Client: What does the starting design look like, and how does it sit on its target?

Consultant: Which sequences are you working with?

Client: The target is a CheW-like domain-containing protein from Rhodanobacteraceae: MNTASPRTRMPPVEATDQSWLVFALAGQRYAAPLAQVGEVLRDGELTPVPGAAPDLLGIRHLRGQIVPVMDGRRRLDLAQQPPADAASIRVVMLQVAGQTVGFRVDAIGELIHPAADAIEPPPAGRGPRTGDPVKGVVPVDGGFVALLDVARLCRVPGEA

The starting design is an 84-residue minibinder: MELSDKEVQKMKKNLVEYLYFMARLKKNDNADEETIELVQKGFSKIYIKLLKYTKDPKYRKEVYELQDQFYKLLGKMLKKLEKN

Co-folded model of the target and the binder:
């Protein structure tokens, strides 16, 4: 009767055999751990929050809760032009520290299951040491997918 | 071609993760049809590969049980979408 006790070993467990939801922003592919994705919604009307940080698009009500929705392009410092296909826009609801944060993306894509040894370091100027939410990249058919640290992605600007 | 035990366990884990995600979509009662189709296609791709390249009856039985659970959830979610 040899059983592992995985609950005594904690983060970064995600660096191993995780599934990731891929999504597109400004023609580039990013991914969040599937375990941290609660749901995916179509884009919808938001209530603006006057005086909020520029990357907060607004809030929406979801089953009696107020959920902030962040601009994925601005959070990742990407081009601000609107996507070519507005009908593909989705809001990915990310679970972070007991909270739900919506993250508007240009489109959702496939799920991927990269092996830990296939994950490459982030490119120069991206990664945890720079405060950037990209924590690695993985080659896929037709390019690369940038793997995101969701806690860092959703953190208030100015903190590491 | 036959999958190693390590590859089988990884792919089974991936199937379980798809099952959990589908369950979260159902619990939240706000499933987007495109997302449901994406998850179903991903799940199917993996279980088909497992059944094609895994001959061990124990592994195949486990895959069929996961498939049954997944498609029961999918069926319930698709019925709800038809009512809209």
């Amino acid at each position: 009767m040899n059983t592992a006790s995985p609950r005594t070993r904690m983060p970064p467990v995600e660096a191993t055999d995780q599934s990731w939801l891929v999504f597109a922003l400004a023609g580039q592919r990013y991914a969040a751990p599937l375990a941290q994705v609660g749901e995916v919604l179509r884009d919808g009307e938001l209530t603006p929050v006057p005086g909020a940080a520029p990357d907060l698009l607004g809030i929406r009500h979801l089953r009696g809760q107020i959920v902030p929705v962040m601009d994925g392009r601005r959070r990742l410092d990407l081009a601000q032009q609107p996507p070519a296909d507005a009908a593909s826009i989705r809001v990915v609801m990310l679970q972070v520290a007991g909270q739900t944060v919506g993250f508007r993306v240009d489109a959702i894509g496939e799920l991927i299951h990269p092996a830990a040894d296939a994950i490459e370091p982030p490119p120069a100027g991206r990664g945890p040491r720079t405060g950037d939410p990209v924590k690695g990249v993985v080659p896929v058919d037709g390019g690369f997918v940038a793997l995101l640290d969701v806690a860092r992605l959703c953190r208030v600007p100015g903190e590491a | 071609m036959e999958l190693s035990d390590k590859e089988v366990q990884k792919m089974k884990k991936n199937l379980v993760e798809y099952l959990y995600f589908m369950a979260r979509l159902k619990k939240n009662d706000n499933a987007d049809e495109e997302t449901i189709e994406l998850v179903q296609k991903g799940f199917s791709k993996i279980y088909i590969k497992l059944l094609k390249y895994t001959k061990d009856p124990k592994y195949r039985k486990e895959v069929y049980e996961l498939q049954d659970q997944f498609y029961k959830l999918l069926g319930k979610m698709l019925k709800k979408l038809e009512k809209n």

Consultant: Its first helix runs from target D17 and H113, past L34 and V37, to E39 and R63. The following loop and second helix reach target R42, R90 and the strand around I108. All structures and effects here are computed, with a model's rating of the interface standing in for measurement.

Client: What does K13E+Y18F do to the binder?

Consultant: Predicted binding is reduced. Binder K13 hydrogen-bonds to the backbone of target D17, and binder Y18 lies against target L111 and H113, bonding to the histidine. The mutant has no reliable pose. An acid near that aspartate or the missing hydroxyl could be responsible.

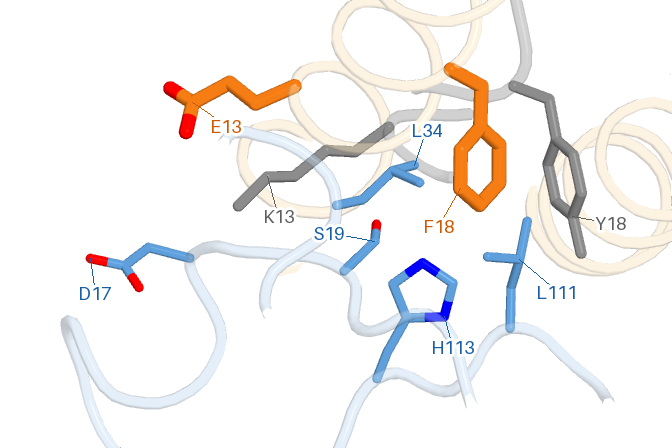
K13E+Y18F near target D17, L111 and H113, with old side chains gray, new ones orange and target residues blue. Only one of the repeated predictions is pictured each time, with dashes for its possible hydrogen bonds; the text goes by what most predictions agree on, which may be fewer bonds.

Client: And R24G+L38R?

Consultant: The predicted effect is negative, with no trustworthy placement. Glycine cannot reproduce binder R24's hydrogen bonds to the backbone of target L34 and V37. Arginine brings charge where binder L38 rests on target I108 and G109. Either could hurt.

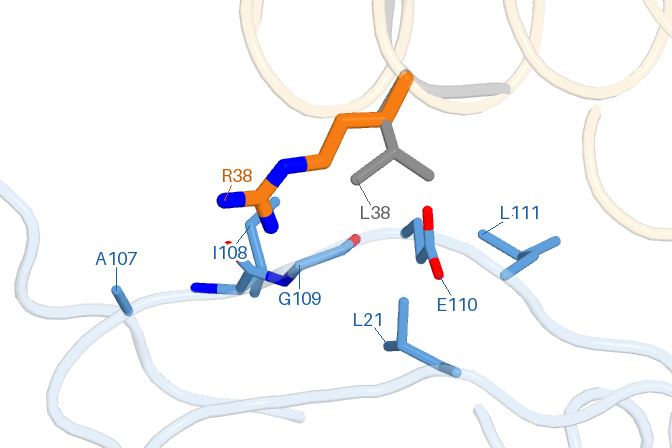
L38R, overlaid on the earlier pose, beside target I108, G109 and L111.

Client: How does E17I+R24P fare?

Consultant: It is predicted to bind more weakly, and its position is uncertain. Isoleucine cannot keep binder E17's hydrogen bond to target S19. Proline removes the arginine's bonds and may also distort the first helix.

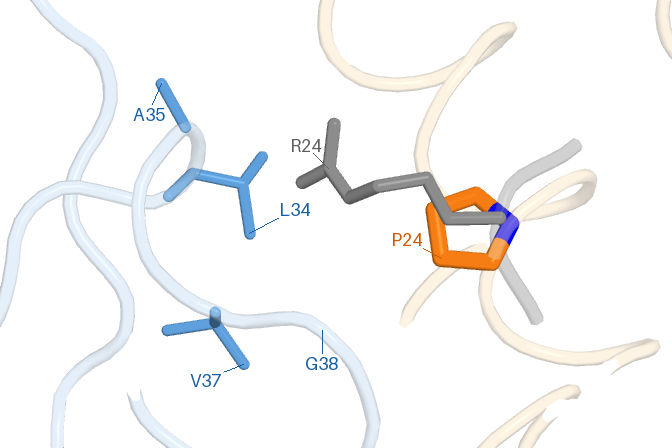
R24P, overlaid on the earlier pose, near target L34 and V37.

Client: What about K10S?

Consultant: Predicted binding is improved, making this the working design. Binder K10 lies against target D17 and bonds to the H113 backbone, whereas serine only grazes target residues 15 to 17. Binder K13 loses its backbone bond, but binder N14 gains a hydrogen bond to target S19, N28 gains one to target R63, and Y18 reaches target L34. The shorter side chain may let the helix settle better.

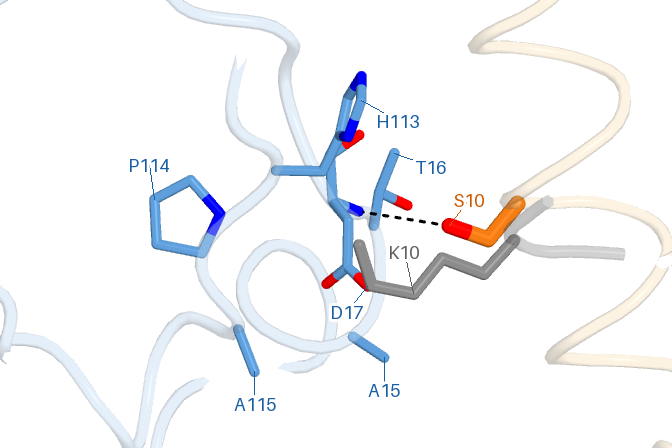
K10S beside target A15, T16, D17 and H113.

Client: What happens with R24A+L38Y?

Consultant: The predicted effect is strongly negative, and no dependable pose emerges. Alanine gives up binder R24's backbone bonds, while tyrosine may be too bulky where binder L38 meets target I108, G109 and L111. Their contributions cannot be separated.

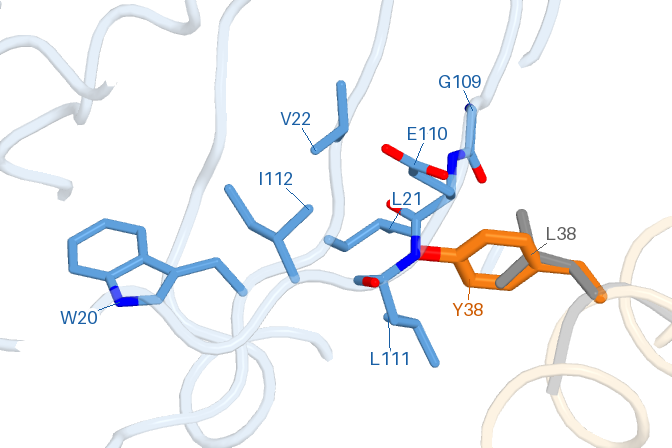
L38Y, overlaid on the earlier pose, near target L21, G109 and L111.

Client: And E17Q+N28S?

Consultant: This mutant is predicted to bind more weakly. The glutamine keeps the bonds to target S19 and adds one to the target D17 backbone, while binder K13 gains a salt bridge to that aspartate. However, binder N28 bonds to both target E39 and R63, and serine reaches only E39. Losing R63 is the likelier cost.

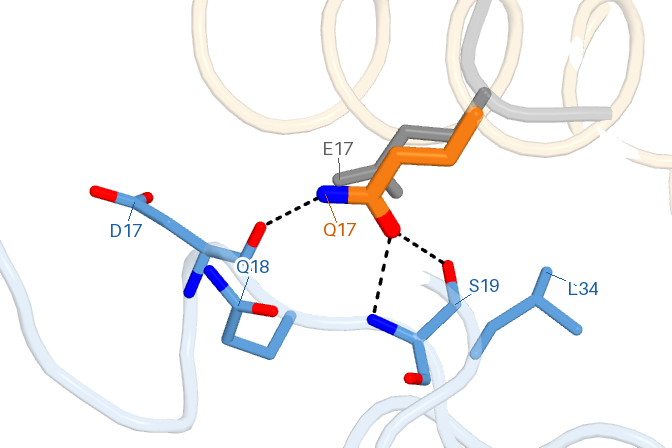
E17Q beside target D17, Q18 and S19.

Client: What does F21W+L38P give?

Consultant: Predicted binding is reduced, without a credible pose. Binder F21 fits against hydrophobic target L34 and V37, where tryptophan may be too large. Proline could also disrupt the second helix where it meets the target's I108 strand.

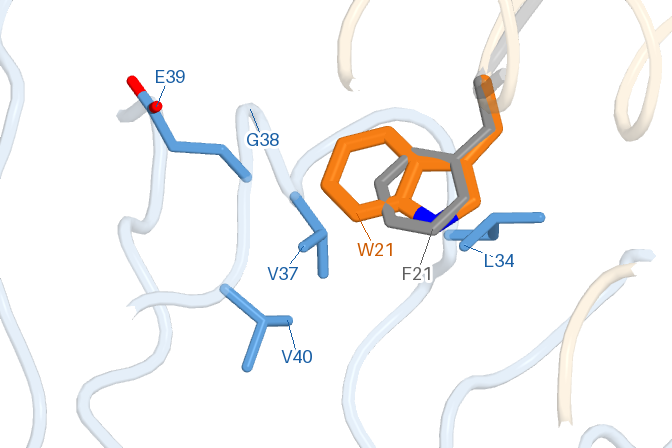
F21W, overlaid on the earlier pose, beside target L34 and V37.

Client: How about I46S?

Consultant: The predicted effect is large and negative, leaving the placement uncertain. Binder I46 only brushes target H113, so its contacts don't explain this. Its hydrophobic bulk may support the binder's own fold.

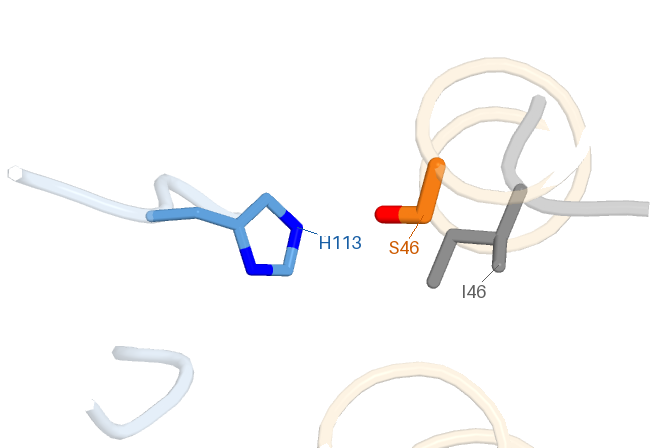
I46S near target H113.

Client: And F21A+R24I?

Consultant: Predicted binding is greatly reduced, with no settled pose. The binder gives up both an aromatic ring against target L34 and V37 and the hydrogen bonds to their backbone. That probably strips its hold on this patch, though neither swap is isolated.

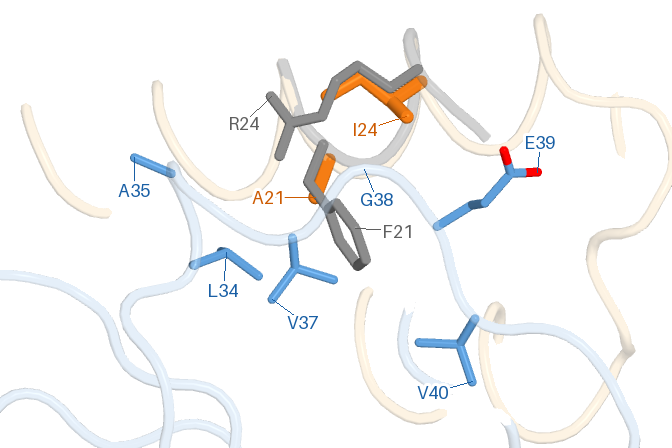
F21A+R24I, overlaid on the earlier pose, near target L34 and V37.

Client: What does N14E do?

Consultant: It is predicted to bind more tightly and joins K10S in the working design. Glutamate still rests on target H113 but drops the asparagine's bonds to target S19 and the D17 backbone. Binder E17 gains a bond to H113 as binder Y18 lets go of it, and binder N30 leaves target L41. These contacts don't readily explain the gain, although glutamate generally suits a helix better than asparagine.

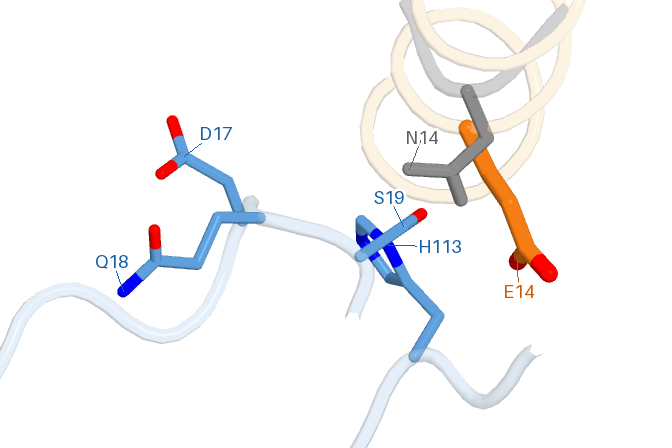
N14E beside target D17, S19 and H113.

Client: What about L38I+Y53H?

Consultant: Predicted binding is essentially unchanged, so neither swap is kept. Isoleucine holds the leucine's contacts along target I108 to L111 but loses target L21. Binder position 53 has no consistent target contact with either side chain.

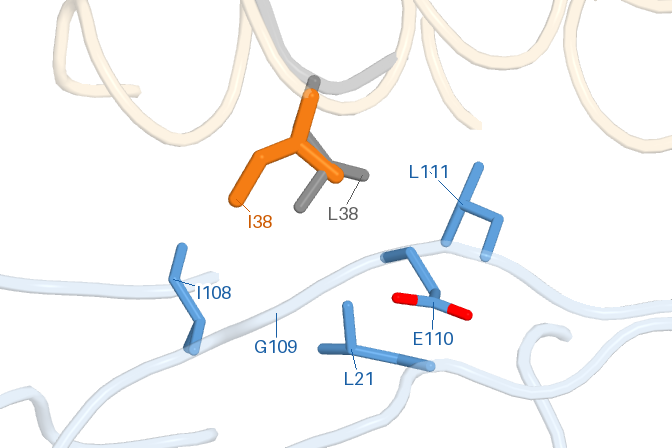
L38I beside target L21 and the strand from I108 to L111.

Client: And N28R?

Consultant: The mutant is predicted to bind far more weakly and has no reliable placement. Binder N28 bonds to the target G38 backbone and R63 while nestling against E39. A long, positive side chain probably fits poorly there and may repel the target's arginine.

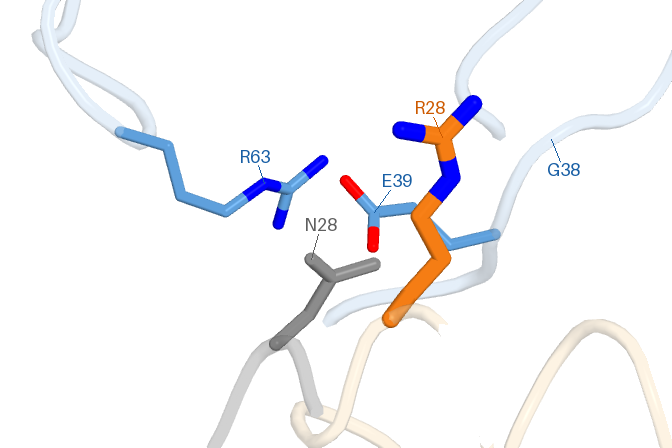
N28R near target G38, E39 and R63.

Client: How does L38I+L78Q come out?

Consultant: The predicted effect is positive, and both swaps enter the working design. Isoleucine touches target I108, G109 and E110, giving up L21 and L111 in this model. Position 78, on the binder's third helix, makes no lasting target contact before or after. The contacts don't explain the improvement, and neither swap can take sole credit.

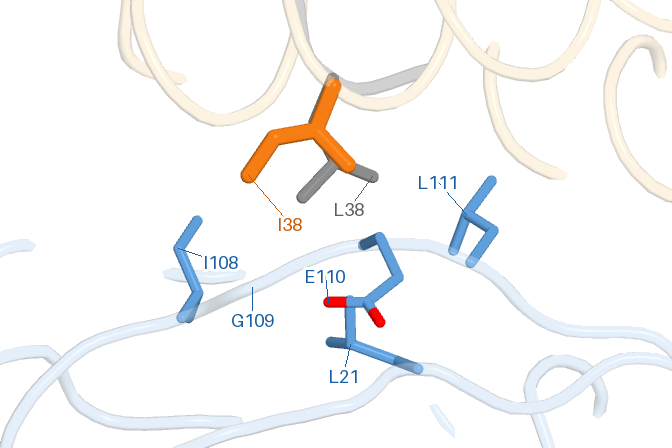
L38I near target L21, I108, G109, E110 and L111.

Client: What about T35E?

Consultant: Predicted binding is sharply reduced, and the pose becomes unreliable. Binder T35 sits against target V40. A longer, charged side chain is probably hard to accommodate on that nonpolar surface.

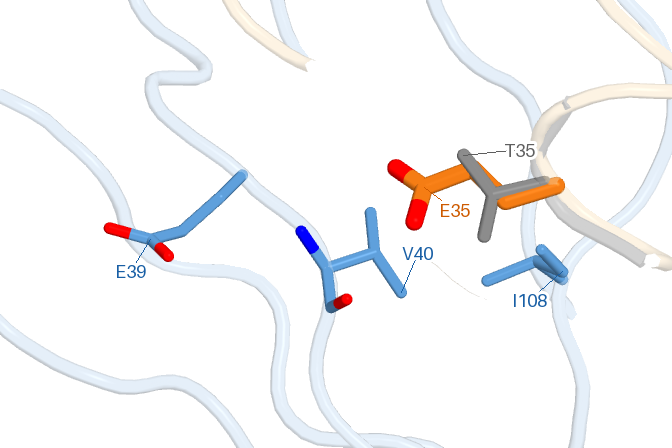
T35E, overlaid on the earlier pose, near target E39, V40 and I108.

Client: And K13L+E17N?

Consultant: The predicted effect is strongly negative, with no convincing pose. Leucine cannot supply binder K13's bond to the target D17 backbone. Asparagine may be too short to replace binder E17, which touches target Q18 and bonds to S19 and H113.

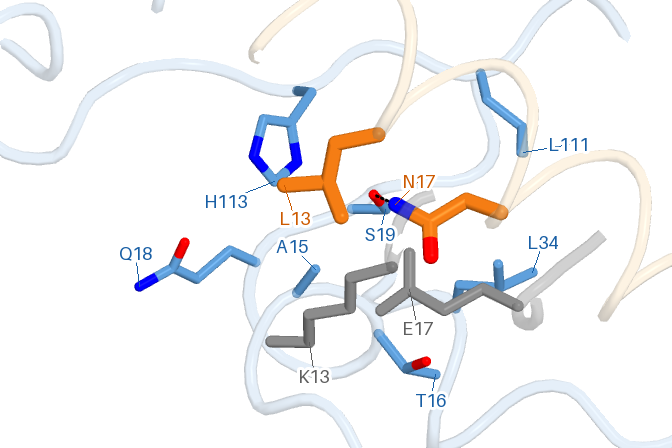
K13L+E17N near target Q18, S19 and H113.

Client: What does E17Q+E34I do?

Consultant: Predicted binding is improved, and the working design takes both. Glutamine keeps the bonds to target S19 and fits against it, though the H113 bond goes. Binder I34 gives up the glutamate's salt bridge to target R90 but stays on target I108, which binder T35 now touches too. Binder D32 loses its bridge to target R42. A more hydrophobic cover over I108 may outweigh those losses, but the swaps are not separated.

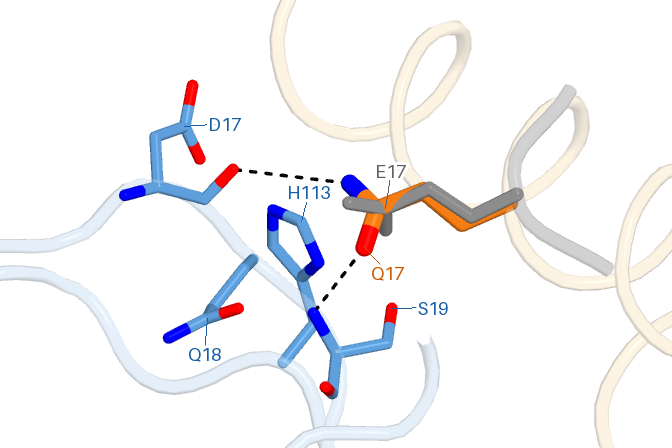
E17Q beside target Q18, S19 and H113.

Client: And N28S on its own?

Consultant: It is predicted to bind much more weakly. Serine holds target E39 but loses the asparagine's links to target G38 and R63. Further along, binder Q17 leaves target Q18, and binder Y18 leaves target S19 and L34. This supports N28S as the liability in its earlier pairing with E17Q.

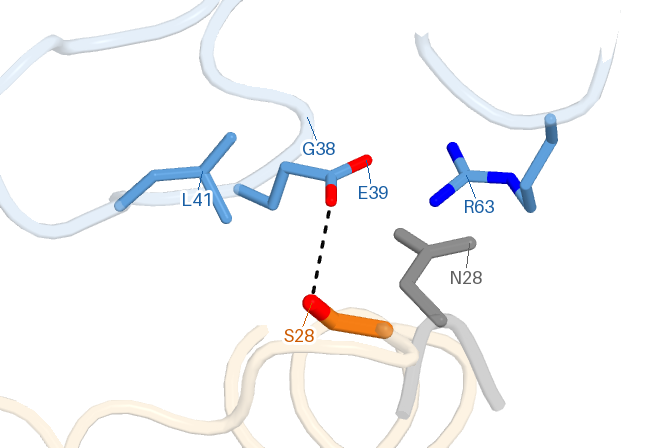
N28S beside target G38, E39 and R63.

Client: Which design comes out best overall?

Consultant: The one carrying K10S+N14E+E17Q+E34I+L38I+L78Q. It has a confidently modelled interface and is predicted to bind far more tightly than the start.

Its sequence is: MELSDKEVQSMKKELVQYLYFMARLKKNDNADEITIEIVQKGFSKIYIKLLKYTKDPKYRKEVYELQDQFYKLLGKMQKKLEKN

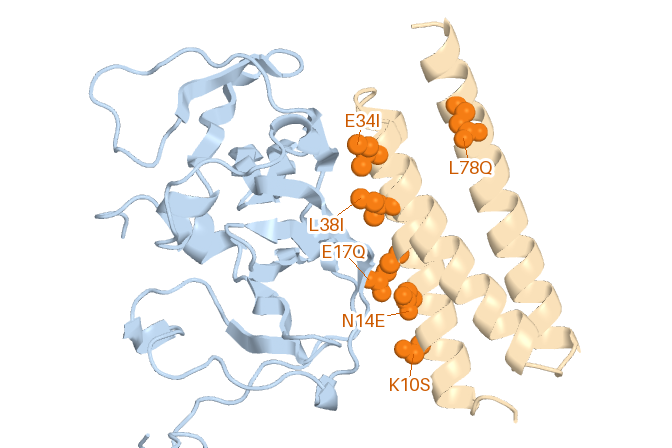
The final complex, with the target pale blue, the binder pale orange and the changed side chains as orange spheres.

Client: So what does this target want from a binder?

Consultant: On the binder's first helix, the predictions favor asparagine at 28, reaching target G38, E39 and R63, along with serine at 10 and glutamate at 14. Position 17 seems to suit glutamine or glutamate, long enough to bond with target S19. They also favor keeping binder K13 by target D17, Y18 against target L111, and F21 and R24 at target L34 and V37, though those four are only changed in pairs.

On the second helix, they favor compact, uncharged side chains: binder I34, T35 and I38 cover target V40 and I108 to L111. Binder I46 is worth keeping despite its minimal target contact.

Avoid serine or arginine at binder 28, glutamate at 35 and serine at 46, each predicted to be very costly alone. Paired swaps also caution against removing binder R24, putting proline in these helices, or placing a large or charged side chain at binder 38.